Fitting a minibinder to a PqqD family protein

An exposed beta strand poses two chemical problems for a binder: its backbone needs hydrogen-bond partners, while its nonpolar side chains are best shielded from water. The target here, a PqqD family protein from Acidobacteriaceae, presents strands beside helices that mix greasy and charged residues.

The target sequence: MLTITPNLRSVVDHDGAVILDIPNNAMTTLNSTGAYVWERLERGMTLTAIVAELASETGTDEAVVAKDVDAFMEELKSKQLLAAF

The starting minibinder, 66 residues long: PDPLEELLRRAAAVAARRRRRLAARAGAPPPPLNFEPTVITDEEGEEDYEELKRLFDEMQELARNQ

Every structure and binding effect described here was computed rather than measured. At each step, a script made one or two substitutions in the working design, meaning the best binder so far. Residues belong to the binder unless marked as the target's.

The first step changed Arg9 to Val in the first helix and Leu33 to Ser in a loop, and came out behind in the prediction. Arg9 had rested against target Val11, and Leu33 against target Thr60. The variant could not be placed reliably, so neither substitution could be singled out, and both were dropped.

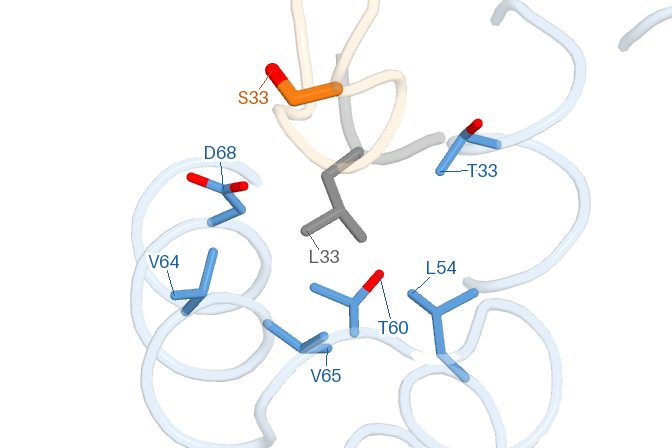
Leu33 to Ser, overlaid on the earlier pose, with the old side chain gray, the new one orange, and target residues including Leu54, Thr60 and Val65 blue. These views use one predicted model apiece and draw its polar contacts as dashes; some don't hold up in repeat predictions, and the text doesn't count them.

Changing Met59 to Ser in the second helix left the ranking about level. Serine kept little of methionine's contact with target Leu20, but Gln60 picked up that residue, perhaps compensating. The starting sequence remained the working design.

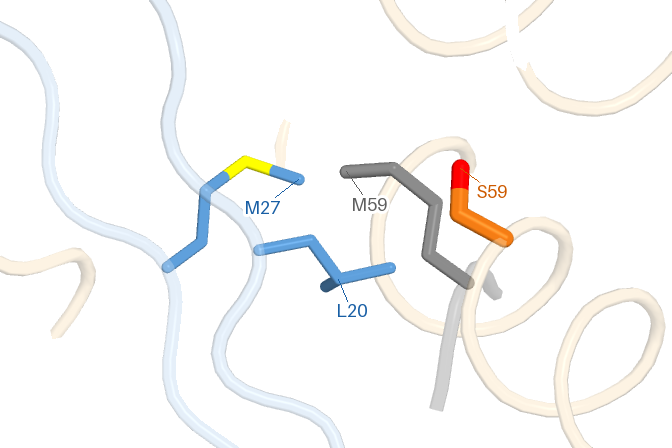
Met59 to Ser beside target Leu20 and Met27.

Pro32 to Gln also made little predicted difference and was not kept. The backbone at this loop position lost a hydrogen bond to target Thr33, which suggests that the bond contributed little.

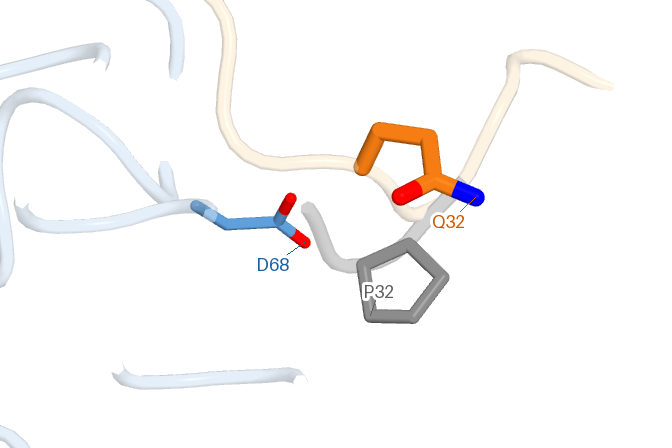
Pro32 to Gln near target Asp68, with the old binder overlaid on the new pose.

The next step paired Glu36 to Asp in the loop with Phe56 to His in the second helix, and it ranked higher. Glu36 had only grazed target Asn31, and Asp36 had no lasting contact. The smaller, more polar histidine ring stayed against target Asn25, Ala26 and Met27 but left Leu20. Meanwhile, Gln60 moved its hydrogen bond from target Asn25 to the backbone of target Asp21. Histidine may suit this partly polar patch, though the substitutions were never tested separately. Both entered the working design.

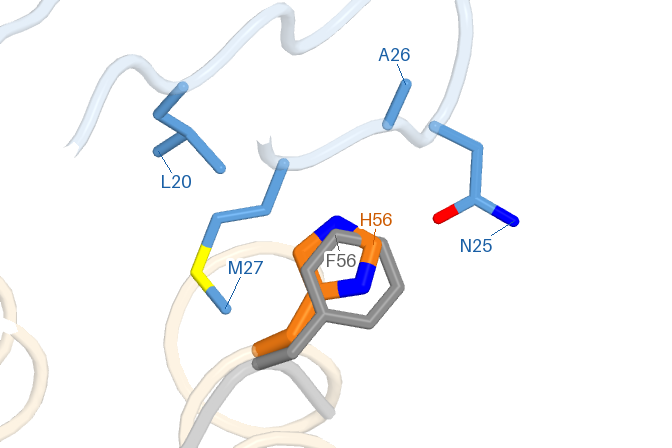
Phe56 to His with target Leu20, Asn25, Ala26 and Met27.

Pro37 to Met, in the binder's strand, was predicted to strengthen binding greatly. Proline had touched only target Phe72, whereas methionine reached target Thr28, Leu30, Phe72, Glu75 and Leu76, between a strand and a helix. New backbone-to-backbone hydrogen bonds joined Asp36 to target Asn31 and Ile40 to target Met27. The flexible side chain probably filled a largely nonpolar pocket, while removing proline's ring may have freed the backbone to pair with the target's strand. Met37 was carried forward.

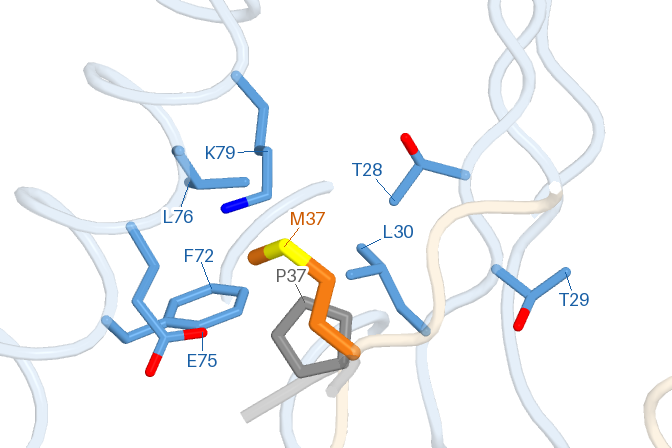
Pro37 to Met among target Thr28, Leu30, Phe72, Glu75 and Leu76.

Met59 to Ser came up again on this new background and ranked about the same. Methionine now lay against target Leu20 and Met27, and serine retained only Leu20. As before, neighbors may have compensated, since Leu8 and Gln60 gained contact with target Leu20. Methionine stayed.

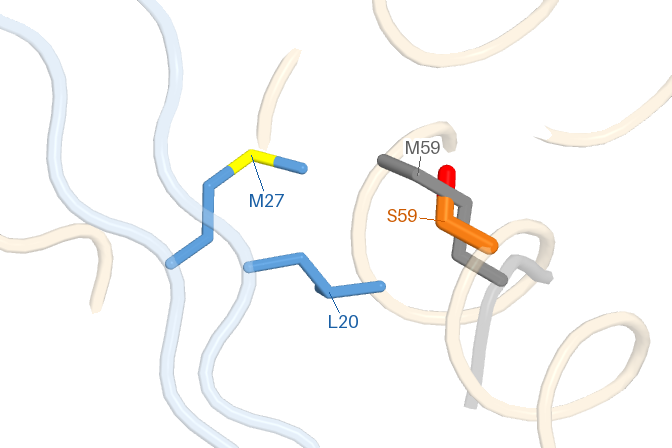
Met59 to Ser next to target Leu20 and Met27.

Shortening Ile40 to Val, just past the strand, left predicted binding essentially unchanged. Valine lost contact with target Thr29 but preserved both the packing and the backbone hydrogen bond with target Met27, which may matter more. It was not adopted.

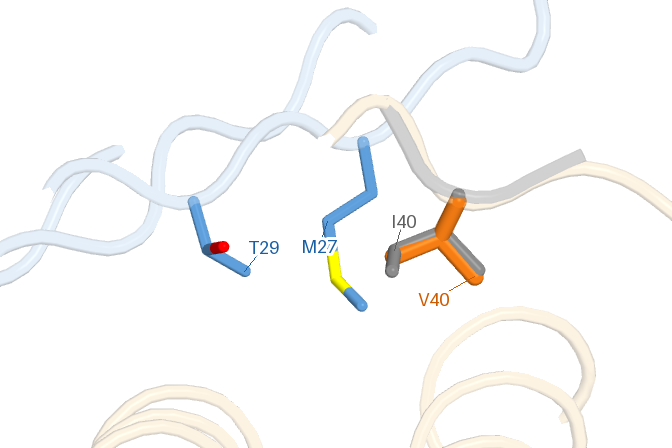
Ile40 to Val alongside target Met27 and Thr29.

Arg19 to Gln with Leu52 to Phe, one in each helix, came out far behind in the prediction. Arg19 had hydrogen-bonded to the backbone of target Asp15 and Leu30, and Leu52 had leaned on target Met27. The shorter glutamine might not span those backbone groups, or phenylalanine might crowd its surroundings, but no dependable model of the complex emerged. The pair was discarded.

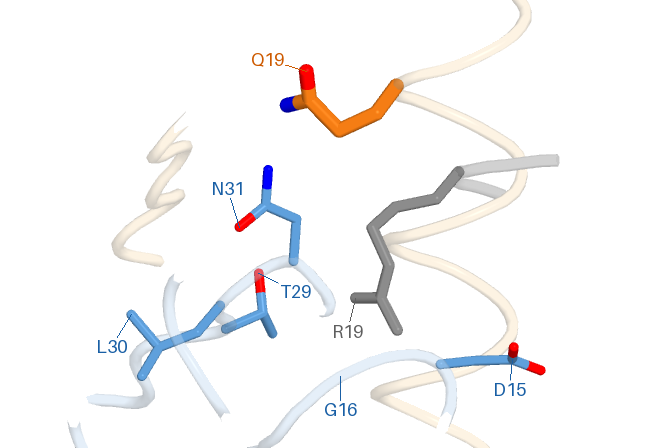
Arg19 to Gln near target Asp15, Leu30 and Asn31.

Combining Arg9 to Pro with Leu52 to Ile ranked far lower and was also set aside. Position 9 lost target Val11, position 52 scarcely reached target Met27, and the salt bridge from Asp2 to target Arg9 disappeared. Proline cannot donate a helical hydrogen bond, so a distorted first helix is plausible, although isoleucine may have contributed.

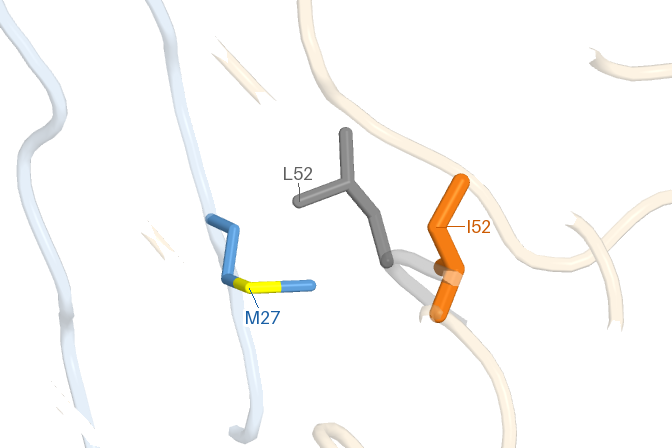
Leu52 to Ile by target Met27, with the old binder overlaid on the new pose.

Ala12 to His in the first helix, together with Leu52 to Ala, was predicted to weaken binding sharply. Histidine settled against target Val11 and Val18, which alanine had only brushed, and hydrogen-bonded to target Asp13. However, Ala52 lost target Met27, and His56 lost target Ala26 and Met27. Gains on one helix apparently failed to offset losses on the other, and neither substitution was kept.

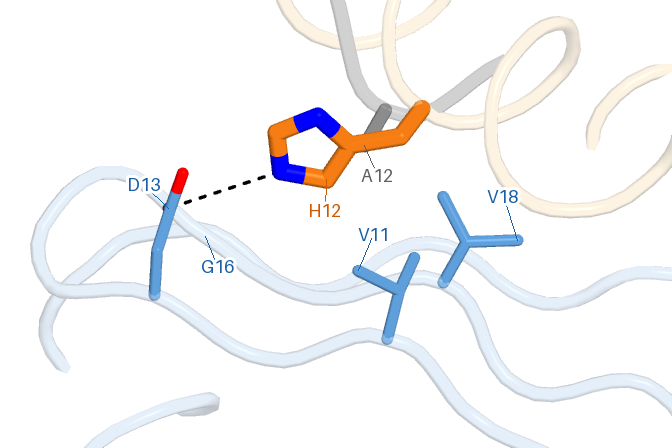
Ala12 to His with target Val11, Asp13, Gly16 and Val18.

Leu4 to Phe, early in the first helix, produced a near tie. The position traded target Arg9 and Leu20 for target Ile22, and other contacts both appeared and vanished. This looked like a redistribution of packing, and the working design kept leucine.

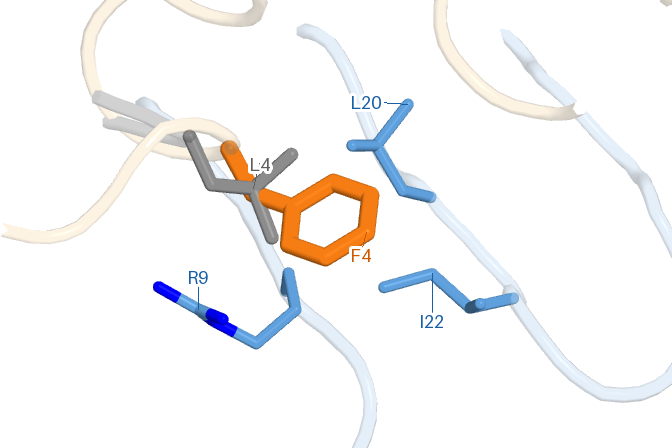
Leu4 to Phe near target Arg9, Leu20 and Ile22.

With Pro32 to Ala, the ranking hardly moved. A faint contact with target Thr58 gave way to a faint one with target Thr60. Proline stayed, though this step and the earlier glutamine both suggested an undemanding position.

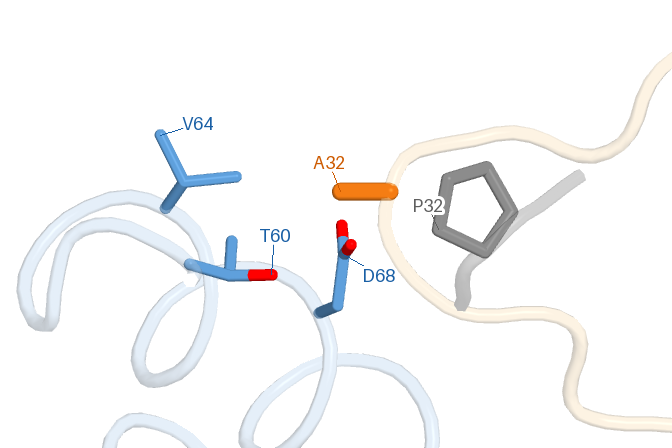
Pro32 to Ala near target Thr60, Val64 and Asp68, with the old binder overlaid on the new pose.

Ala11 to Tyr in the first helix, plus Phe35 to Val in the loop, fell far behind in the prediction. Phe35 had nestled among the target's helical residues Thr33, Gly34, Val37, Asp68, Val69 and Phe72. Valine instead met target Leu30, Phe72 and Lys79, suggesting that the loop had slipped. Tyrosine kept alanine's contact with target Val18 and added target Met27. Either the lost ring or the added bulk could have been responsible, and both changes were dropped.

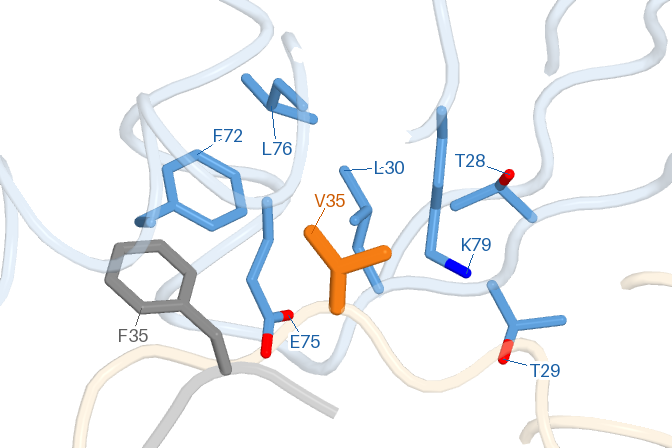
Phe35 to Val with target Leu30, Phe72 and Lys79, the old binder overlaid on the new pose.

The loop substitutions Asn34 to Phe and Ile40 to Tyr ranked much lower and were not retained. Position 34 kept its backbone hydrogen bond to target Asn31 but lost the one to target Thr33. Tyrosine preserved isoleucine's contacts, while Met59 lost target Met27. These modest changes did not readily explain so large a drop.

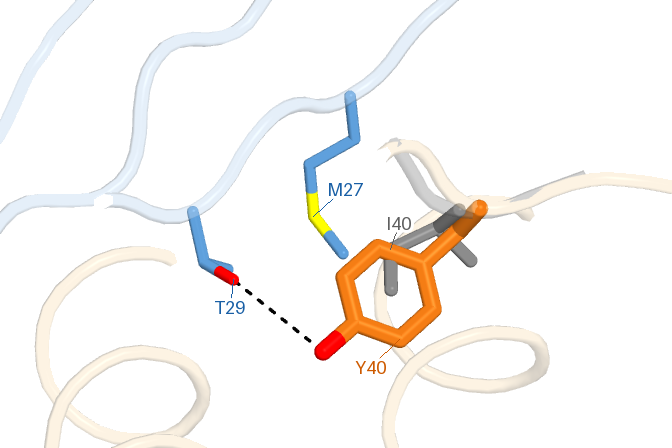
Ile40 to Tyr beside target Met27 and Thr29.

Glu5 to Ile and Ala11 to Leu, both in the first helix, were predicted to weaken binding greatly. Glu5 had formed a salt bridge with target Arg9, which isoleucine cannot do, and leucine may have been too large for alanine's place against target Val18. The variant's placement was too uncertain to test either idea, and it was discarded.

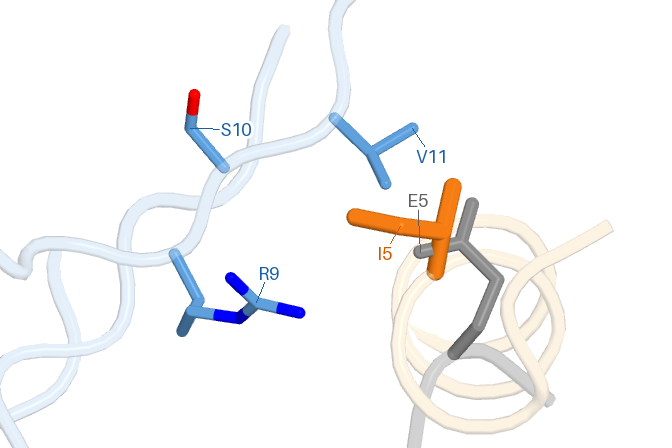
Glu5 to Ile near target Arg9, Ser10 and Val11.

Met59 to Phe ranked far lower, so methionine remained. The ring touched target Leu20 but not target Met27. Serine had given up that same contact without penalty, so the rigid bulk of phenylalanine is a likelier cause than the missing contact.

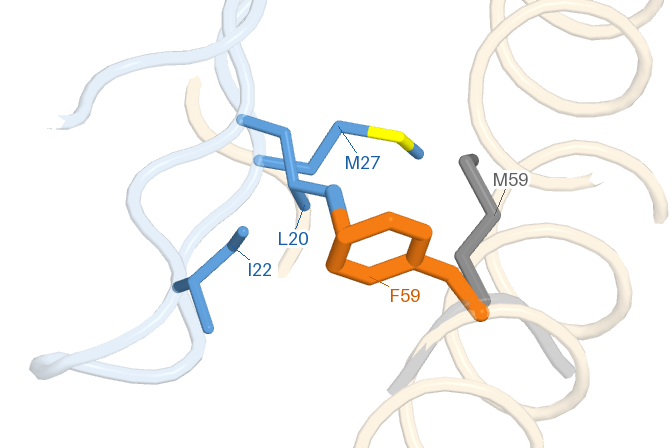
Met59 to Phe with target Leu20, Ile22 and Met27.

Enlarging Ala15 to Leu put the variant far behind in the prediction. Alanine had sat against target Thr29, and with leucine no reliable binding arrangement was found. The first helix probably approaches too closely here to fit a large side chain. Alanine was retained.

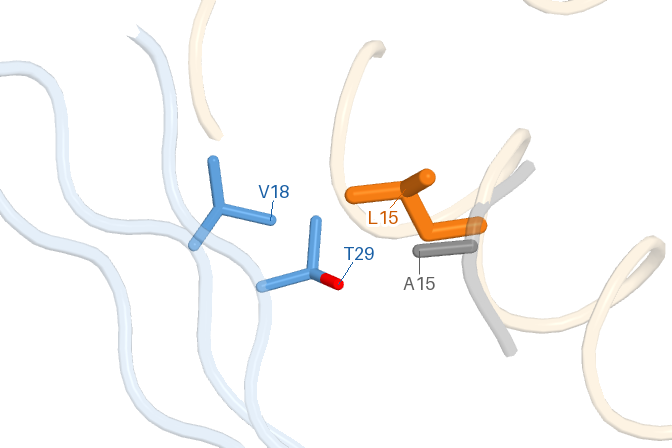
Ala15 to Leu by target Val18 and Thr29.

Leu8 to Ile, in the same helix, ranked about level and was not adopted. Isoleucine kept leucine's contacts with target Arg9 and Val11 and added target Val18 and Leu20. Touching more residues did not by itself improve the prediction.

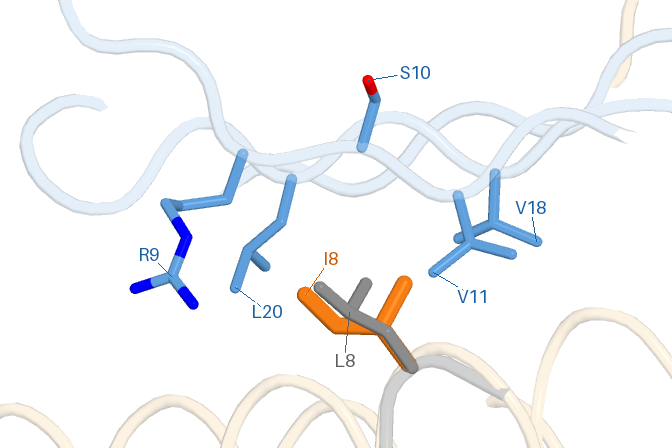
Leu8 to Ile among target Arg9, Val11, Val18 and Leu20.

The best design overall carried Glu36 to Asp, Pro37 to Met and Phe56 to His. It ranked far higher than the start, and its interface was predicted with confidence.

Its sequence: PDPLEELLRRAAAVAARRRRRLAARAGAPPPPLNFDMTVITDEEGEEDYEELKRLHDEMQELARNQ

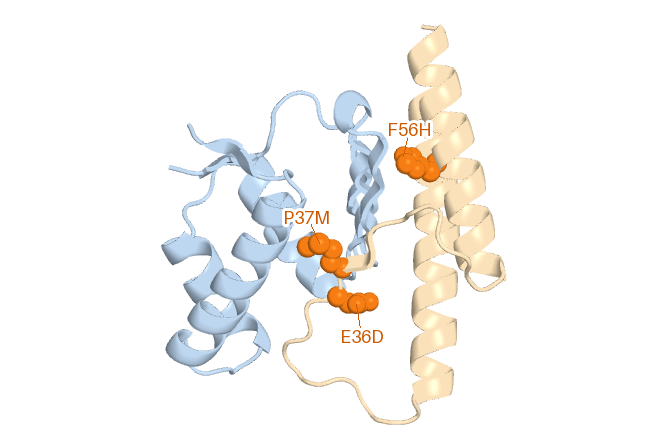
The whole final complex, with the target pale blue, the binder pale orange, and side chains that differ from the start as orange spheres.

For this target, the predictions favor a binder that pairs its backbone with the target's strand, as positions 36, 38 and 40 did with target Asn31, Thr29 and Met27. The clearest preference was for flexible, nonpolar methionine over proline at 37, reaching target Leu30, Phe72 and Leu76. The best model also placed an aromatic ring at 35 against the target's helices, histidine at 56 over target Asn25 to Met27, arginine at 19 against the target's backbone, and acidic residues at 2 and 5 beside target Arg9, though none of these was tested alone.

The predictions also favor a small side chain at 15, and possibly at 11. They tolerated the changes tried at 4, 8 and 32, as well as valine at 40 and serine at 59. They argue against leucine at 15 and phenylalanine at 59. Less certainly, because the evidence came from paired substitutions, they discourage putting proline in the middle of the first helix or replacing Arg19, Phe35 or Leu52.